Biochemist: A phenylalanine sits among charged side chains on a helix of our target, the DNA mismatch repair protein MutT from Bacteroidota. Facing it is a 63-residue minibinder.

The target is: MEMRKILPAVAALIQSDDGNVLLQRRKDSNRWGLIGGHVEFGETVEEAMLREVFEETGCRSEVLRCIGVYSSPKSQQYEREDGIVQYVTLYFEVSLLNEPDLLFTCNETCELKFFEVTKLPDEMLKMDPNWIKDALNKEGTFFIR

The starting binder is: MRSLEELERPIESGEKFRERRPYGRKLRELLQEYRAAESPEERERRLARLRAYFDYAEEAHRR

Folding the sequences together gives this model.
């Protein structure tokens, strides 16, 4: 019997001073995406966000705002060996408190790189199509998608 | 700076991070990756990552 689960997740928009966005390449898929992961039992969504950022960048960080929640089955479903997971993803704007050491995080399981928003890599994980537009909104709107 | 033994003992026992399970799980993963390193350069990087995460986990746990 194929398992179907709905799980909470977090994703971080991290931008350089020039407005470039930090993406990670995951070894298991070889695709680029936002830093993020599961909310685990025993933590709040903010704690999960900060933990995931530290795990992948080695940087302490702070949440500036919640940009919105992404829950569309078209963009948030992922197939796994044992079934299908659909994420409810809280999407945060995050500021690093120190410069990331890209070599510190470069092992055989992931890679970190800043990309211009107009020159994103071709090999992206499935993403809500509005993720850049929502990030660039400066009016403080909370997007429900 | 913690010695390797000072890192390994609490990670393997699981007692120190029992209440915050993602930290203990990740620490065990990082320790396994450190032990599996195939070059001195990679082993050093993995140890540095393990130490940094251990310190982060301790700070998060105290809250």

How should I read the effects of mutating this binder?

Structural biologist: Every structure and outcome here is computed, and none is measured. Each candidate is made from the best design so far and compared with it.

Biochemist: What happens with Arg45Lys and Tyr56Gln?

Structural biologist: A large predicted loss. Both are in the binder's third helix, where Tyr56 rests against the target's Arg51 and Phe54, while Arg45 only grazes its Leu103. The candidate cannot be placed reliably on the target. Losing the ring is the likelier cause, though the mutations aren't separated.

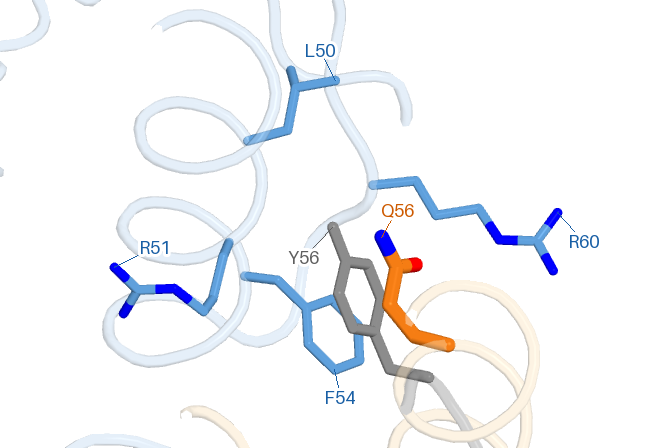
Tyr56Gln is shown with the old side chain gray, the new one orange, and target residues Leu50, Arg51, Phe54 and Arg60 blue. Dashes in these pictures mark polar contacts in a single prediction; the text goes by what most predictions agree on, which may be fewer bonds.

Biochemist: And Tyr23Phe with Glu33Ile?

Structural biologist: Essentially no change, so neither is kept. In the binder's second helix, Phe23 lies against the target's Arg51 as tyrosine does, suggesting the hydroxyl is dispensable. Ile33 gives up only a faint contact with the target's Asn107.

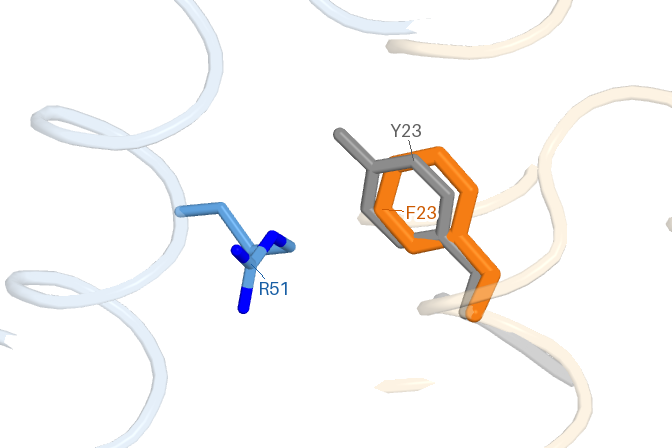
Tyr23Phe is shown beside the target's Arg51.

Biochemist: What about Tyr23Leu?

Structural biologist: It is disfavored by the calculation. The ring that meets the target's Arg51 is gone, and the binder's placement becomes uncertain. Leucine is hydrophobic too, but it probably cannot replace a flat aromatic face against arginine.

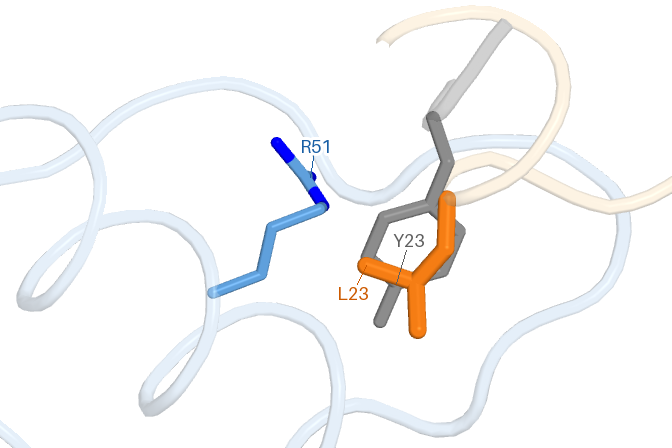
Tyr23Leu appears with the target's Arg51.

Biochemist: And Tyr23Gln?

Structural biologist: Here the predicted loss is large, and no dependable complex emerges. A flexible polar amide seems an even poorer partner for the target's Arg51. Of these three replacements, only the aromatic one holds level.

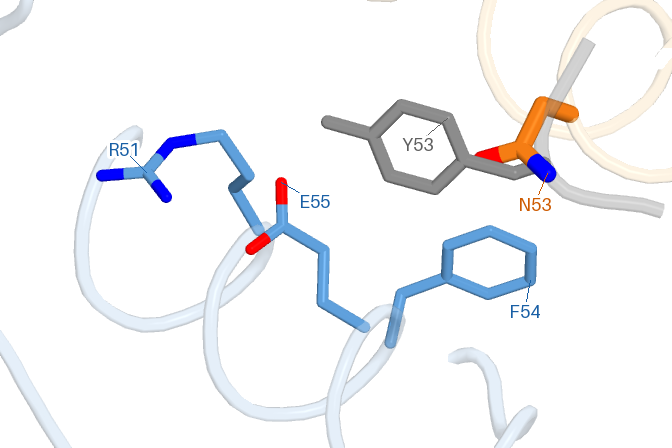
Tyr23Gln is drawn next to the target's Arg51.

Biochemist: How do Tyr53Asn and Glu59Trp fare?

Structural biologist: The calculation strongly disfavors them. From the binder's third helix, Tyr53 nestles against the target's Phe54 and Glu55 and hydrogen-bonds to the latter, while Glu59 forms a salt bridge with its Arg60. Asparagine has less reach and tryptophan has no charge. Either could matter, and the new arrangement is too uncertain to read.

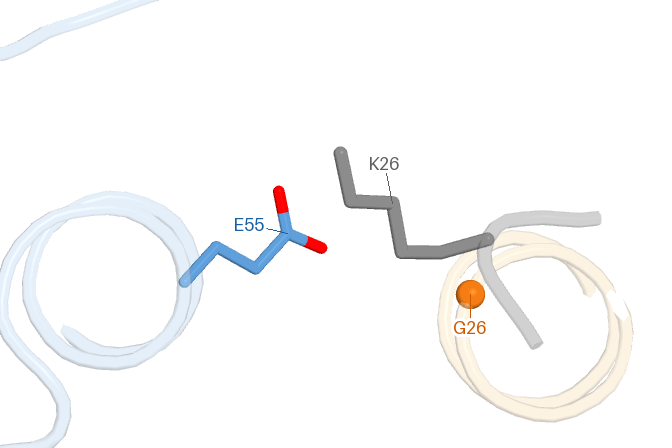
Tyr53Asn is shown with the target's Arg51, Phe54 and Glu55.

Biochemist: What does Lys26Gly do?

Structural biologist: It brings a predicted loss. The binder's Lys26 lies along the target's Glu55, whereas glycine makes no lasting contact. Glycine's flexibility may also loosen the second helix.

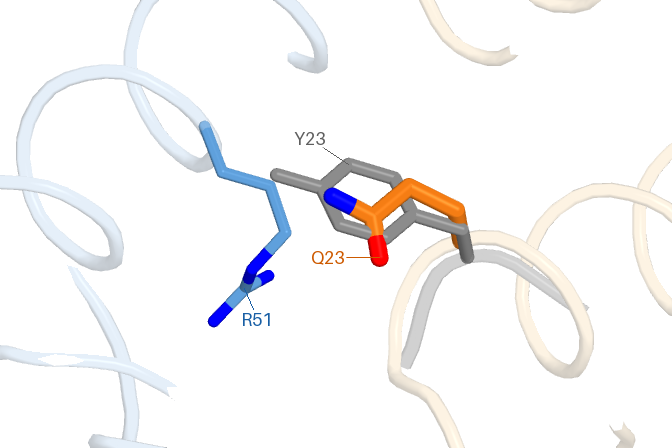
Lys26Gly appears beside the target's Glu55.

Biochemist: And Lys26Pro together with Ala52Val?

Structural biologist: A large predicted loss, with no trustworthy placement. Proline removes the lysine that meets the target's Glu55 and, lacking a backbone amide hydrogen, may disturb the second helix. Ala52, in the third, just brushes the target's Phe54, where branched valine might fit poorly. I can't divide the blame.

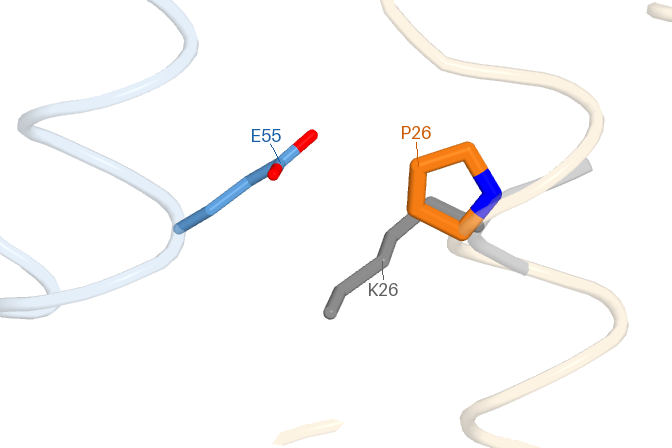
Lys26Pro is laid onto the earlier design's pose near the target's Glu55.

Biochemist: What about Arg45Lys with Ala52Tyr?

Structural biologist: That pair is heavily disfavored. The original residues only skim the target, Arg45 at its Leu103 and Ala52 at its Phe54, yet the candidate finds no convincing position. Tyrosine may be too bulky here, although Arg45Lys is not examined alone and could contribute.

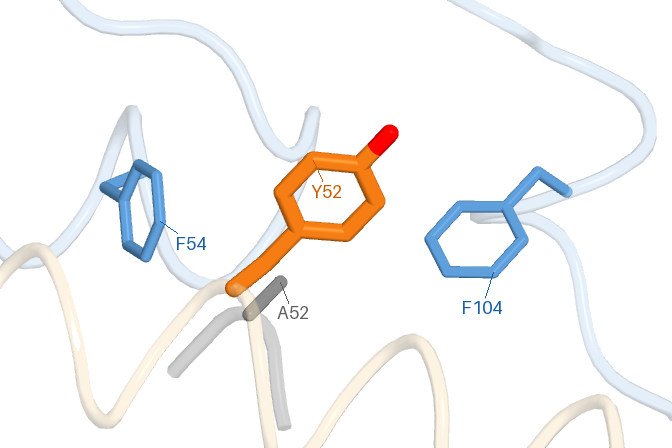
Ala52Tyr is drawn with the target's Phe54 and Phe104.

Biochemist: How about Arg20Tyr and Tyr56Glu?

Structural biologist: They give a large predicted loss and leave the complex unresolved. The binder's loop residue Arg20 lightly touches the target's Gly42 and Glu47. Glu56 puts a charge where a ring covers the target's Arg51 and Phe54. I suspect that lost packing, but again two things change together.

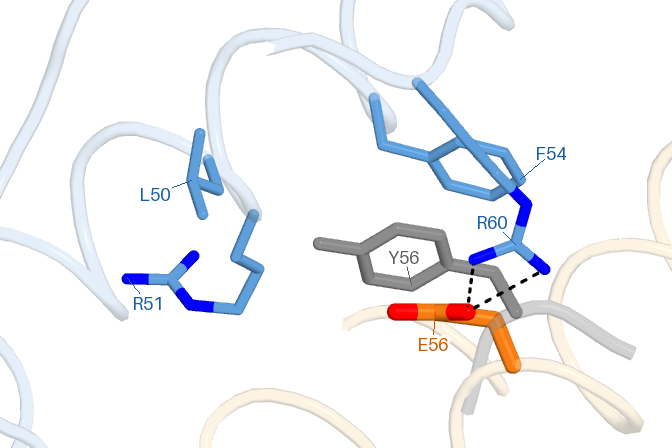
Tyr56Glu is shown among the target's Leu50, Arg51, Phe54 and Arg60.

Biochemist: What comes of Pro22Trp?

Structural biologist: The prediction is about level, so the starting design stays. Near the beginning of the binder's second helix, Pro22 contacts the target's Glu40, Glu43 and Arg51. Tryptophan keeps those and also reaches its Phe41 and Gly42, but covering more surface brings no advantage.

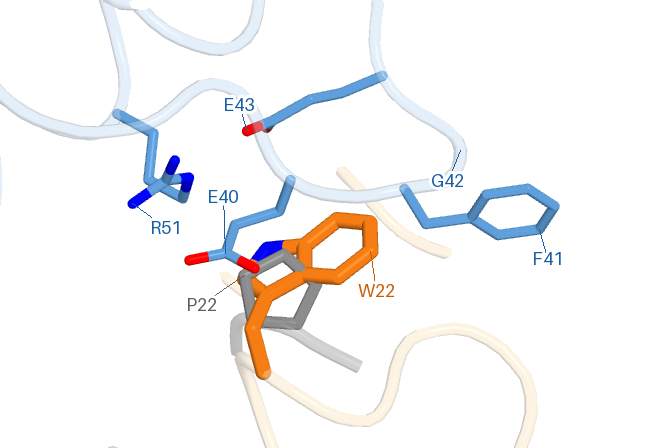
Pro22Trp appears with the target's Glu40, Phe41, Gly42, Glu43 and Arg51.

Biochemist: And Pro22Ala?

Structural biologist: A large predicted gain, making this the best design so far. Ala22 still meets the target's Glu40 and Arg51, though no longer its Glu43, and the binder's Arg20 gains a hydrogen bond to the backbone of target Gly42. Perhaps a small residue without proline's constraints lets the helix and adjoining loop settle better. The contacts alone don't explain so large an effect.

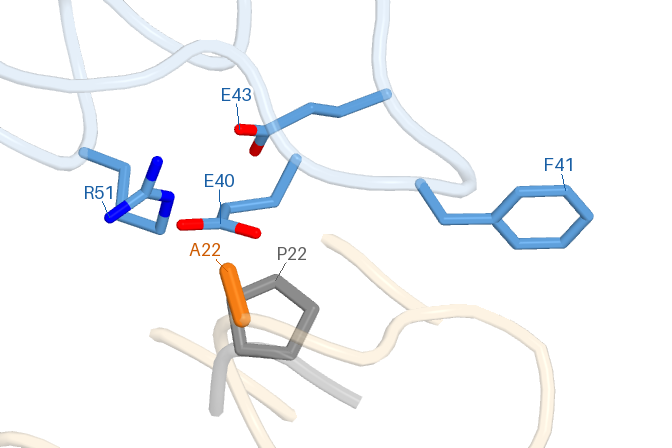
Pro22Ala is shown with the target's Glu40, Phe41, Glu43 and Arg51.

Biochemist: With Ala22 carried forward, what does Tyr56Phe do?

Structural biologist: It makes little difference and isn't kept. In this background, Tyr56 hydrogen-bonds to the backbone of the target's Leu50 and leans on its Arg51, Phe54 and Arg60. Phenylalanine preserves the packing without that bond, and the binder's Arg20 also loses its bond to target Gly42. The ring appears to matter more than either hydrogen bond.

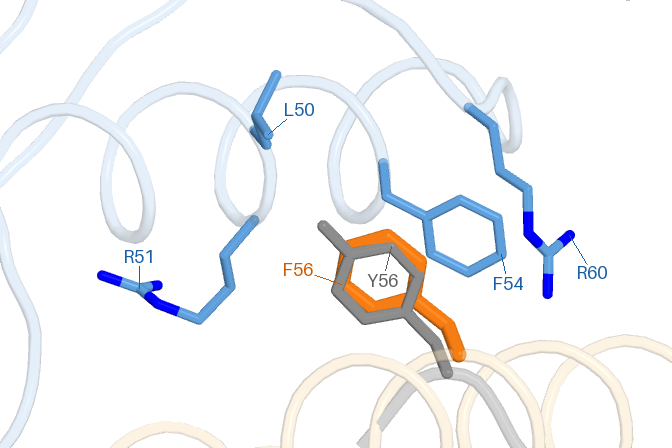
Tyr56Phe is drawn among the target's Leu50, Arg51, Phe54 and Arg60.

Biochemist: What about Glu29Phe with Glu33Trp?

Structural biologist: The calculation disfavors them. On the binder's second helix, Glu29 grazes the target's Asn107 and Glu33 now rests against it. Both new rings contact that asparagine, and Trp33 adds the target's Cys106. This rather polar loop may offer little reward for large hydrophobic groups.

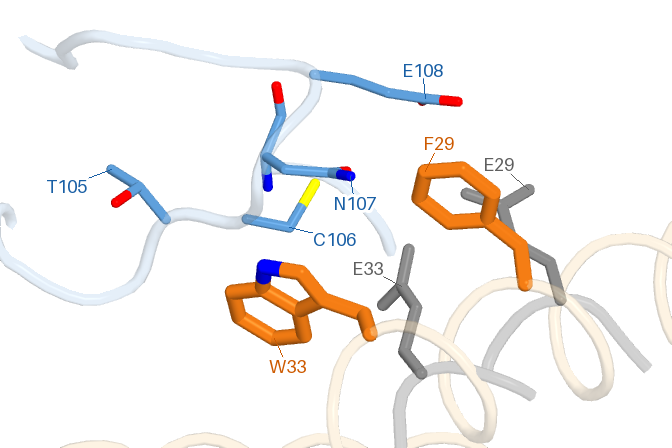
Glu29Phe and Glu33Trp appear with the target's Thr105, Cys106, Asn107 and Glu108.

Biochemist: And Glu29Phe alone?

Structural biologist: Also a predicted loss, so this mutation is unfavorable even without Trp33. Phenylalanine makes fuller contact with the target's Asn107 than glutamate does, which doesn't explain the result. Possibly the position is exposed enough to prefer a charged side chain.

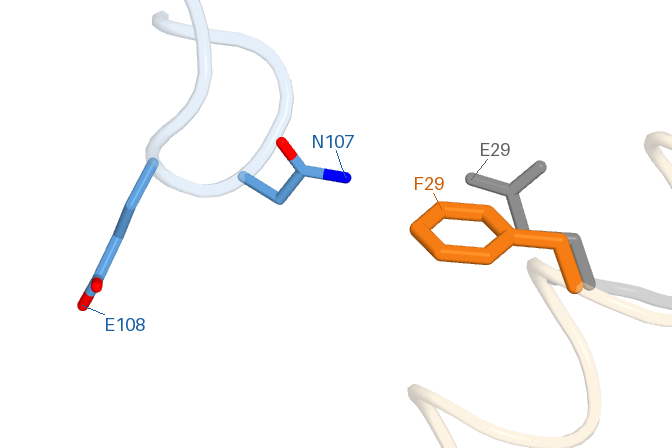
Glu29Phe is shown beside the target's Asn107 and Glu108.

Biochemist: How do Arg25Phe and Tyr53Glu turn out?

Structural biologist: They are strongly disfavored, with no reliable model of the complex. The binder's second helix loses the arginine that pairs with the target's Glu40. Meanwhile, Glu53 replaces the ring against the target's Phe54 and would bring a negative charge toward its Glu55. Either could be costly.

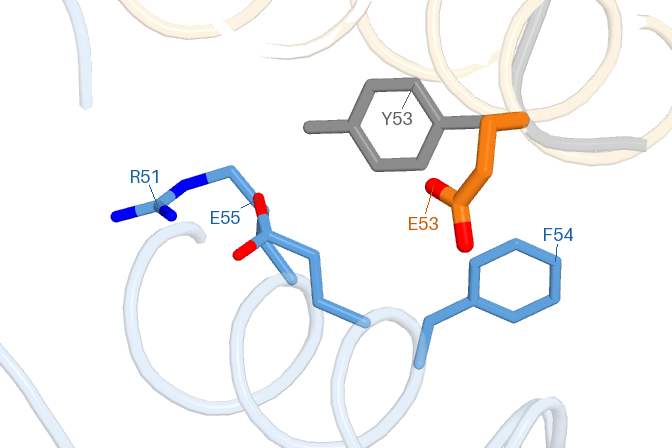
Tyr53Glu is laid onto the earlier design's pose by the target's Arg51, Phe54 and Glu55.

Biochemist: And Tyr53Phe with Glu59Leu?

Structural biologist: The predicted loss is large. Phe53 still lies against the target's Phe54 and Glu55, and also meets its Arg51, but cannot hydrogen-bond to Glu55. Leu59 trades the salt bridge with target Arg60 for a glancing touch. Since the ring's packing survives, I infer that at least one of those polar interactions matters.

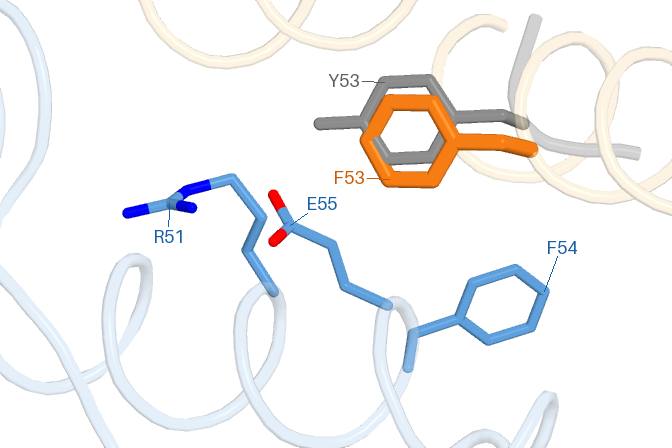
Tyr53Phe is drawn with the target's Arg51, Phe54 and Glu55.

Biochemist: What happens with Tyr56Phe and Ala60Met?

Structural biologist: The pair is favored by the calculation, and both are carried forward. Phe56 stays against the target's Arg51 and Phe54, giving up the bond to its Leu50 and the contact with its Arg60. One turn along the binder's helix, Ala60 has no stable partner, but Met60 reaches the target's Glu47 and Leu50. Because Tyr56Phe alone is neutral, methionine's flexible, nonpolar reach probably supplies the gain, though it may depend on Phe56.

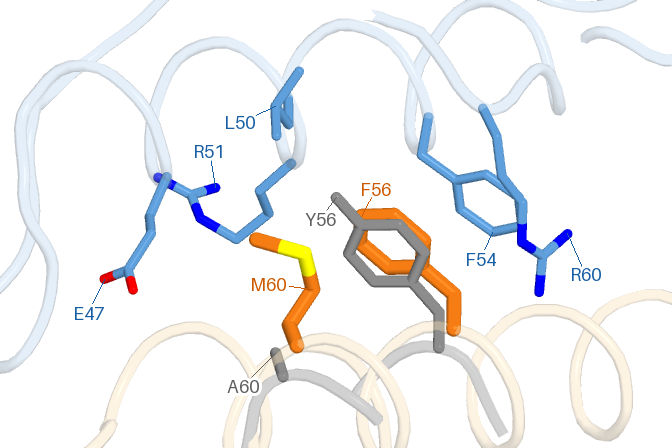
Tyr56Phe and Ala60Met appear with the target's Glu47, Leu50, Arg51, Phe54 and Arg60.

Biochemist: What about Arg21Pro and Lys26His?

Structural biologist: They give a predicted gain and are kept. Arg21 hardly reaches the target's Phe41, whereas Pro21 sits against it. Proline often suits both an aromatic neighbor and the start of a helix, here the binder's second. His26 maintains lysine's contact with the target's Glu55. Neither mutation can be credited separately.

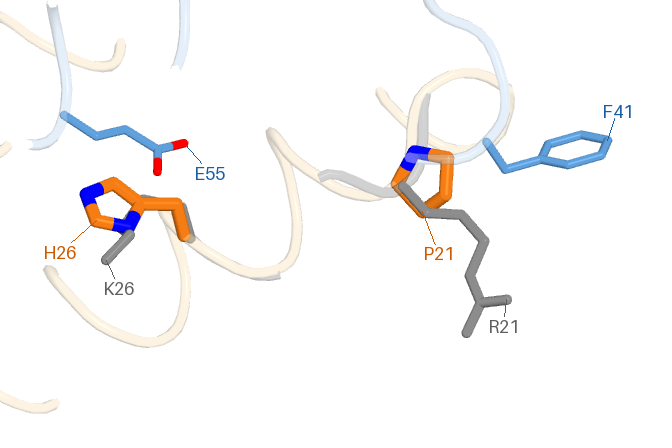
Arg21Pro and Lys26His are shown with the target's Phe41 and Glu55.

Biochemist: Which design comes out best overall?

Structural biologist: The one combining Arg21Pro, Pro22Ala, Lys26His, Tyr56Phe and Ala60Met. It shows a large predicted gain over the start, and its interface is modelled with confidence.

Its sequence is: MRSLEELERPIESGEKFRERPAYGRHLRELLQEYRAAESPEERERRLARLRAYFDFAEEMHRR

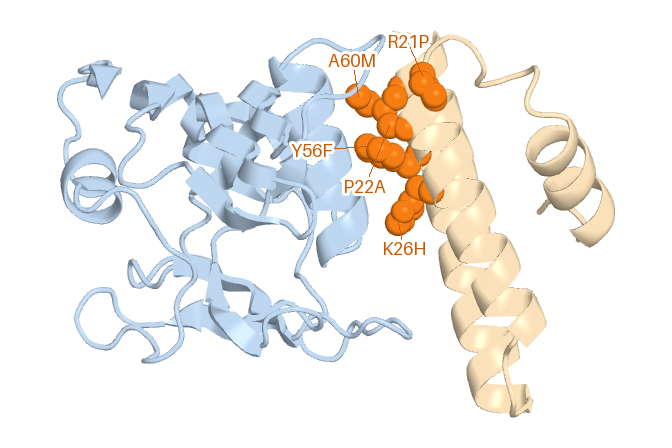
The whole final complex shows the target in pale blue and the binder in pale orange, with side chains that differ from the start as orange spheres.

Biochemist: So what does this target want from a binder?

Structural biologist: The predictions favor aromatic rings over the target helix bearing Arg51, Phe54 and Glu55. That means tyrosine or phenylalanine at binder positions 23 and 56, and tyrosine at 53, whose hydroxyl can bond to the target's Glu55. Around them, the favored design has complementary charges: binder Arg20, Arg25 and Glu59 pair with target Glu47, Glu40 and Arg60, respectively, though no candidate isolates their individual worth.

The calculation also favors small alanine at binder position 22 and, within their pairs, Met60 against the target's Leu50 and Pro21 against its Phe41. Binder position 26 seems to need a side chain, such as histidine or lysine, that reaches the target's Glu55. The binder's Arg49 meets the target's Phe104 and the backbone of its Thr105, but is never varied.

The predictions argue against removing the rings or putting glycine at binder position 26 or phenylalanine at 29. Less certainly, since the evidence comes from paired mutations, they discourage proline at 26, bulk at 52, and stripping the polar groups from 53 and 59. Extra contact alone does not ensure a predicted gain, so match each side chain to the chemistry it faces.